The target is a DUF507 domain-containing protein from unclassified Deltaproteobacteria, and the binder is a minibinder of 64 residues.

Target sequence: MRLSDERITFLSGHIVKSLVMEKLIETDSESFLAQDIKKMIVFFLKHEETVDQKVRDKIASIKRGIPEHSREWDVLYEQYYNEEMRKLK

Starting binder, the first baseline: MPRFRALGDASSGASIAWLAFVKLYEILDAEDDGDDPLKEAVRRILSDGSPDELAREFRRQLAA

Backbone model:
Amino acid sequence: MRLSDERITFLSGHIVKSLVMEKLIETDSESFLAQDIKKMIVFFLKHEETVDQKVRDKIASIKRGIPEHSREWDVLYEQYYNEEMRKLK
Amino acid sequence: MPRFRALGDASSGASIAWLAFVKLYEILDAEDDGDDPLKEAVRRILSDGSPDELAREFRRQLAA
């Protein structure tokens, strides 16, 4: 996953404009709201990346060696990923 | 001191973070037909994250 500051900044502005244009929200400042949305997006994308890496490391530490793309790997990934995502550290 | 007000159902304000990610997914899907890593990450956040967790973080960012 790539976190390009320029790309996320553009997308955050576009998100706010779309929400206002579709009459889903009202705001006193689209630019301040876009900054807040950008911060939230960056936080969750980095959190997701951290969780993904933690889960992959956890499965890799299992000594019997569970190949990525195996059915067992997919089951463990889903279990561990959901556990980690429910924990907001 | 909300910077925004959700229009429609009252609970929409608490879920603005969710709407932002849904809109983000839609924008990315329209821009790229291929396997965009950002689009996939957003899909996973929407699939596995809870609207309450997203709303809490959005509110935290507003306070900062």

Every structure and every binding effect described here is computed, and none has been measured.

The first design carries K23P + L38F, and it is predicted to destabilize the complex severely, so the baseline stays. In the baseline, the binder's K23 sits in helix 1, beside the target's I15 and S18 and in a salt bridge with the target's E22. The binder's L38, in helix 2, rests against the target's R7 and L45. With both edits in place the model no longer settles on a reliable bound arrangement, so there are no new contacts to read. Proline disrupts helices and carries no charge, which probably hurts at position 23, but the two edits are not separated and L38F may share the blame.

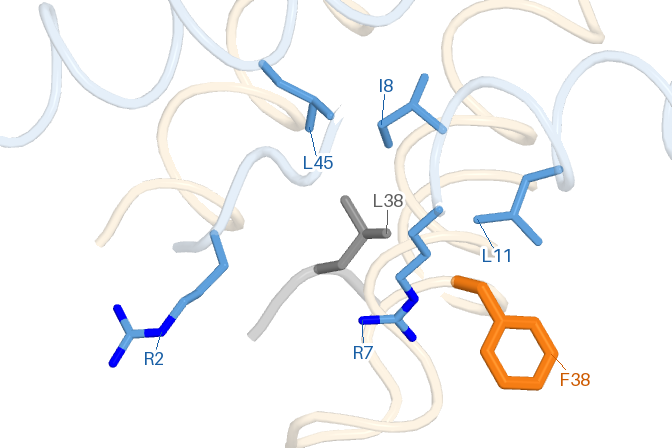
L38F laid onto the earlier design's pose, with the old side chain in gray, the new one in orange and the target's R2, R7, I8, L11 and L45 in blue. Dashes in these pictures mark polar contacts in a single prediction; the description keeps to bonds found in a majority of the models.

The next design tries A64M at the binder's C-terminal end, and predicted affinity hardly moves; the baseline is kept. Neither the alanine nor the methionine holds a lasting contact with the target. A few contacts shift elsewhere: the binder's R44 trades a salt bridge with the target's E48 for one with E78, and the binder's Q61 moves from the target's K39 and M40 to F43. The likely reason for the flat result is that a larger hydrophobic side chain adds little where it has no surface to cover.

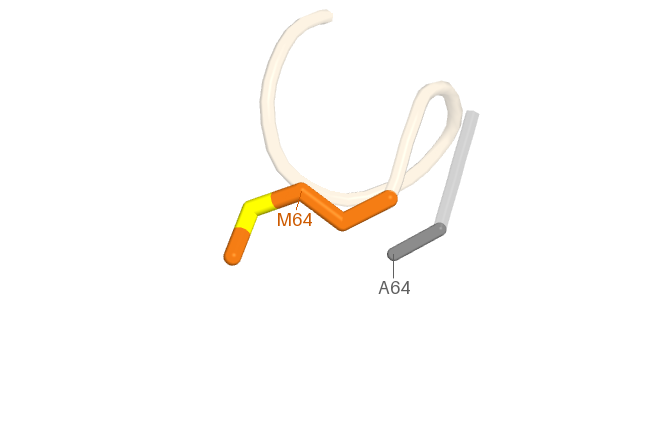
A64M, with no target residue close enough to be drawn.

L24A, in helix 1, is expected to enhance affinity, and it becomes the new baseline. The leucine touches the target's L11, I15 and I41, whereas the alanine keeps only L11. Elsewhere, the side chain of the binder's R3 gains an H-bond to the backbone of the target's F32, and R44 again pairs with the target's E78 instead of E48. Losing hydrophobic contact would not normally help, so the local contacts don't explain the gain. One inference is that this spot is better served by a small side chain.

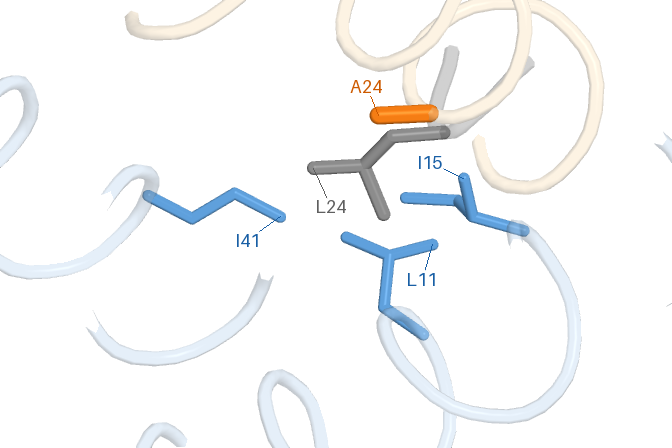
L24A beside the target's L11, I15 and I41.

With I45R, in helix 2, the complex is predicted to be destabilized, and the baseline remains. The isoleucine lies against the target's F44 and L45; the arginine still reaches F44 but gives up L45. The binder's neighboring R44 picks up a salt bridge with the target's E48, which evidently doesn't compensate in the model. A charged side chain is probably a poor replacement for a hydrophobic one next to a leucine.

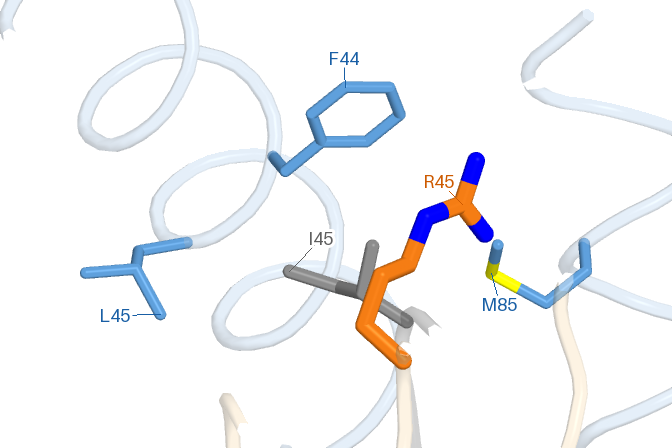
I45R near the target's F44, L45 and M85.

L62A, in helix 3, is expected to reduce affinity, so it is not carried forward. The leucine covers the target's D36, and the shorter alanine scarcely reaches it. A new contact between the binder's D48 and the target's Y81 does not make up the difference. Although aspartate is charged, a leucine can still shield part of it, and the loss of that cover is a plausible cause.

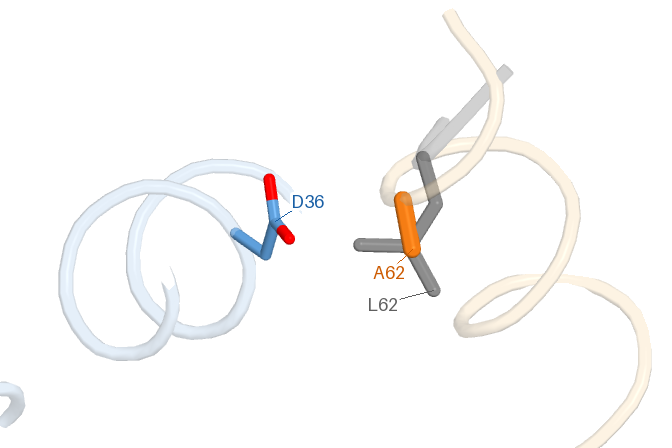
L62A beside the target's D36.

I16W + E53V pairs an edit in helix 1 with one in helix 3, and the model expects a large loss of affinity; the baseline stands. The binder's I16 touches the target's I25, but the tryptophan that replaces it finds no lasting partner. At position 53, a glutamate only marginally in contact with the target's K89 becomes a valine that meets L88. The binder's R3 also loses its H-bond to the backbone of F32 and its contact with L33. The bulk of tryptophan may be what fits badly, but nothing here isolates either edit.

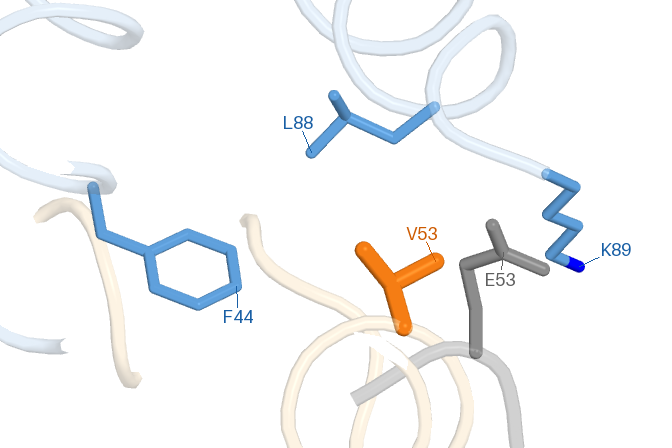
E53V near the target's F44, L88 and K89.

R44K, in helix 2, leaves the predicted stability of the complex essentially unchanged, and the baseline is retained. The arginine forms a salt bridge with the target's E78 and lies against Y81. The lysine gives up that salt bridge but stays on Y81, touches E48 and makes an H-bond to Y77. Both side chains are long and positively charged, which probably explains why either one serves beside these acidic and aromatic residues.

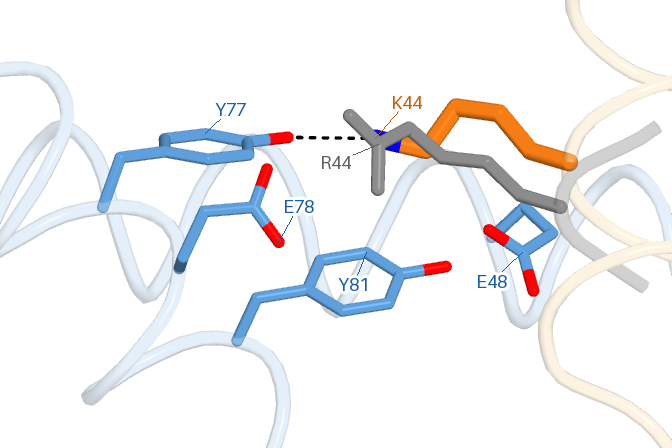
R44K among the target's E48, Y77, E78 and Y81.

F58Y, in helix 3, is predicted to destabilize the complex strongly, and the baseline does not change. The phenylalanine sits on the target's M40; the tyrosine keeps that contact and adds one with D36. Farther away, the binder's R3 loses its H-bond to the backbone of F32, and R44 loses its salt bridge with E78. The edit adds only a hydroxyl, so the likeliest cost is a polar group placed in largely hydrophobic surroundings.

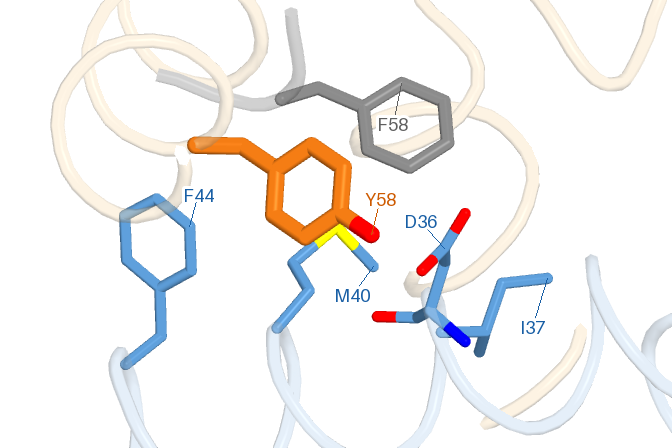
F58Y near the target's D36, I37, M40 and F44.

A20Y, in helix 1, is expected to reduce affinity greatly, leaving the baseline in place. The alanine is only marginally in contact with the target's I15 and M40, while the tyrosine presses on I15, L19, I37 and M40. The binder's K23 loses its contact with S18. More contact here comes with a worse prediction, probably because so large a side chain has to be forced into a space that suits alanine.

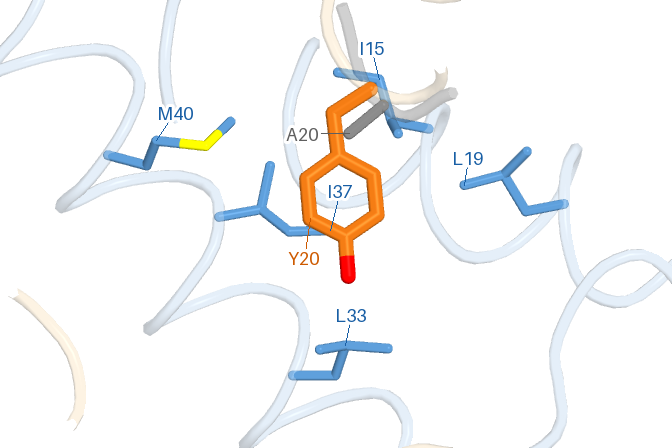
A20Y among the target's I15, L19, L33, I37 and M40.

A24I puts a branched hydrophobic side chain where the baseline now has alanine, and the complex is predicted to be much less stable; the edit is dropped. The isoleucine recovers the target's I15 and I41 but loses L11. The binder's L28 also lets go of L11, its I27 leaves I15, and R3 loses the H-bond to the backbone of F32. Together with the gain from L24A, this supports the inference that bulk at position 24 disturbs the fit around it.

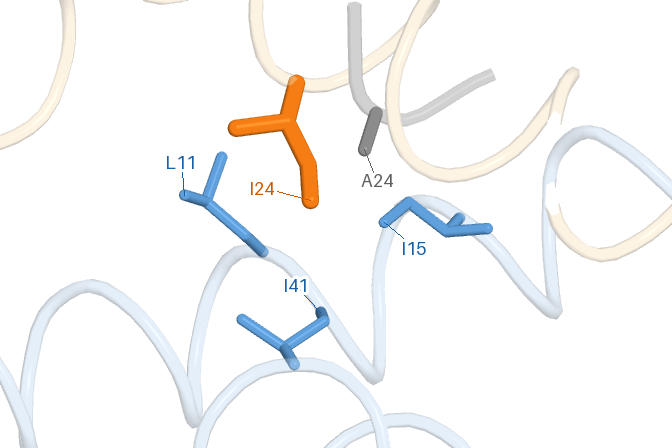
A24I beside the target's L11, I15 and I41.

R3H + L7I changes two residues in the binder's N-terminal loop, and affinity is expected to fall, so the baseline holds. The isoleucine at position 7 keeps all the leucine's contacts, with the target's K23, L24, I25 and E26. The change is at position 3, where the arginine's side chain makes an H-bond to the backbone of F32, a salt bridge with D36 and contacts with F32 and L33. The histidine loses all of these, keeping the backbone H-bond to T27 and adding another with D28. The shorter, less strongly charged histidine is the likelier culprit, though the edits were not tested apart.

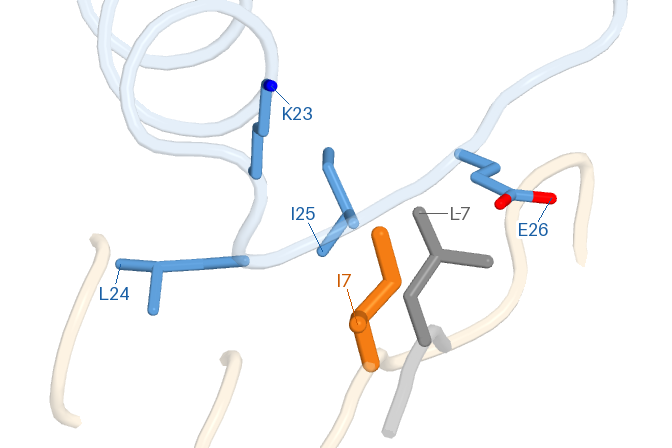
L7I beside the target's K23, L24, I25 and E26.

D48H + G49R falls at the end of helix 2 and the start of the loop after it, and the pair is predicted to stabilize the complex by a large margin. This design becomes the baseline. The binder's D48 touches the target's M85, while H48 turns to the aromatic Y81. G49 has no lasting contact, but R49 lies on F44 and makes an H-bond to H47. Nearby, the binder's R44 gains Y77, I45 gains E48 and E57 gains M40. Arginine can probably reach surface that glycine, with no side chain, cannot, but the share owed to each edit is unknown.

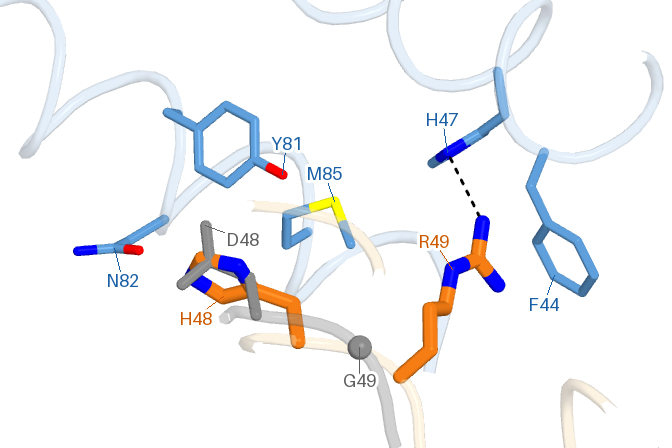
D48H + G49R near the target's F44, H47, Y81, N82 and M85.

I45R is tried again on the new baseline, and this time it is expected to reduce affinity greatly; the baseline survives. The isoleucine now touches the target's F44, L45 and E48, and the arginine keeps only F44. The binder's R3 loses its H-bond to the backbone of F32, F4 loses I25 and F21 loses I41, while R44 gains an H-bond to Y77. As before, the likely problem is a charge replacing a hydrophobic side chain beside L45.

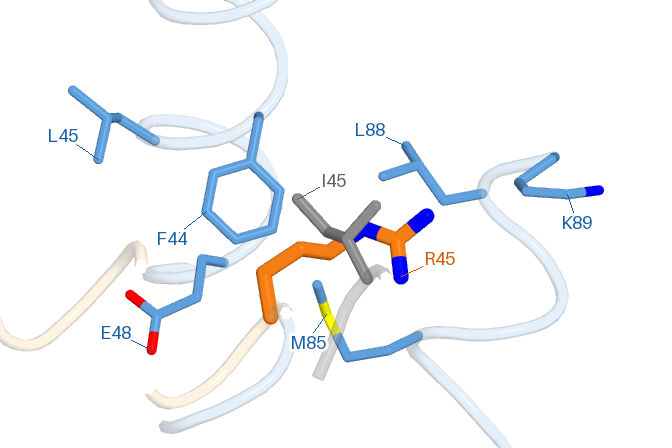
I45R near the target's F44, L45, E48, M85, L88 and K89.

K23Q + L62A is predicted to destabilize the complex, and the baseline is unchanged. The binder's K23 touches the target's I15, S18 and L19 and pairs with E22; the glutamine keeps only I15. A62 still touches D36. R3 loses its H-bond to the backbone of F32, E57 loses M40 and F58 loses L33. Glutamine has no charge to offer E22, which may add to the cost, but L62A alone was unfavorable on the earlier baseline.

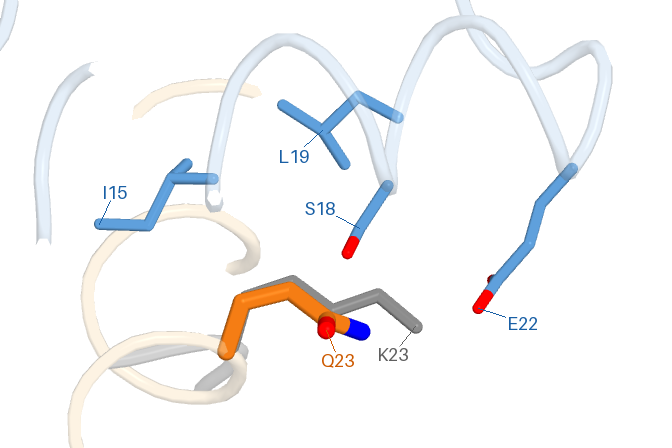
K23Q beside the target's I15, S18, L19 and E22.

E26R + I45R, in helices 1 and 2, is expected to weaken binding severely, and the baseline stays. The binder's E26 has no lasting contact with the target, while I45 touches F44, L45 and E48. The model finds no dependable placement for the edited binder, so its contacts say nothing useful. I45R was already very unfavorable alone on this baseline, which may account for the result and leaves the effect of E26R unknown.

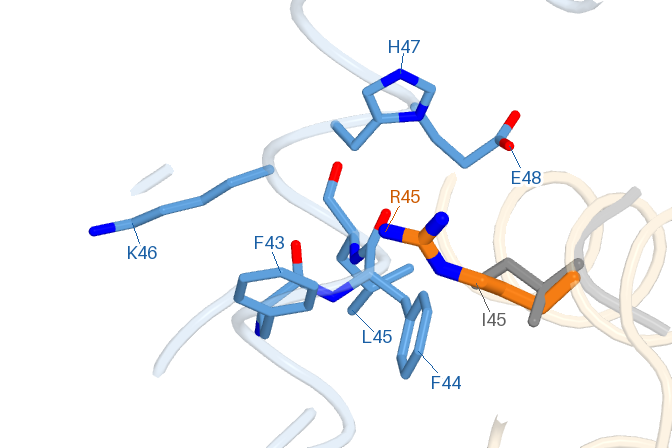
I45R laid onto the earlier design's pose, near the target's F43, F44, L45, K46, H47 and E48.

L62A, now alone on the current baseline, is predicted to destabilize the complex, so the leucine stays. The alanine nearly loses the target's D36. The binder's R3 comes to touch D36 but loses its H-bond to the backbone of F32, E57 loses M40 and F58 loses L33. The shorter side chain probably leaves this edge of the interface less well covered, as it seemed to on the earlier baseline.

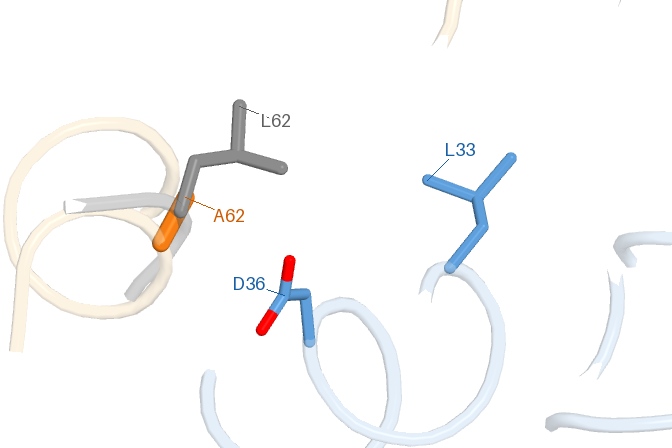
L62A beside the target's L33 and D36.

The overall best is therefore the design with D48H + G49R added to L24A, and its predicted affinity is far better than that of the starting binder.

Final design: MPRFRALGDASSGASIAWLAFVKAYEILDAEDDGDDPLKEAVRRILSHRSPDELAREFRRQLAA

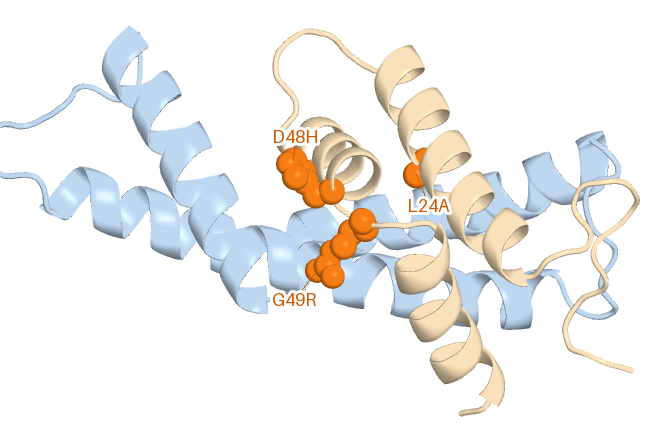
The whole final complex, with the target in pale blue, the binder in pale orange and the side chains that differ from the start as orange spheres.

What the predictions favor for this target is a hydrophobic core framed by well-placed charges. In helix 2, the binder's position 45 needs a hydrophobic side chain against the target's F44 and L45, and arginine there is unfavorable on both baselines. In helix 3, phenylalanine at 58 is preferred to tyrosine, and leucine at 62 to alanine. Helix 1 wants small residues at 20 and 24: filling either with bulk adds some contacts yet lowers predicted affinity.

Around that core, a long positive side chain suits position 44, where arginine and lysine do equally well near the target's E48, Y77, E78 and Y81. Arginine at 3 seems valuable for reaching F32 and D36, and lysine at 23 for pairing with E22, though the evidence for both comes from paired edits. Histidine at 48 with arginine at 49 is favored as a pair only. It is best to avoid proline within helix 1, tryptophan at 16 and charge at 45, with the caveat that the proline and the tryptophan were each tried only alongside another edit. Above all, a new contact is not a gain in itself: it has to come without disturbing the contacts around it.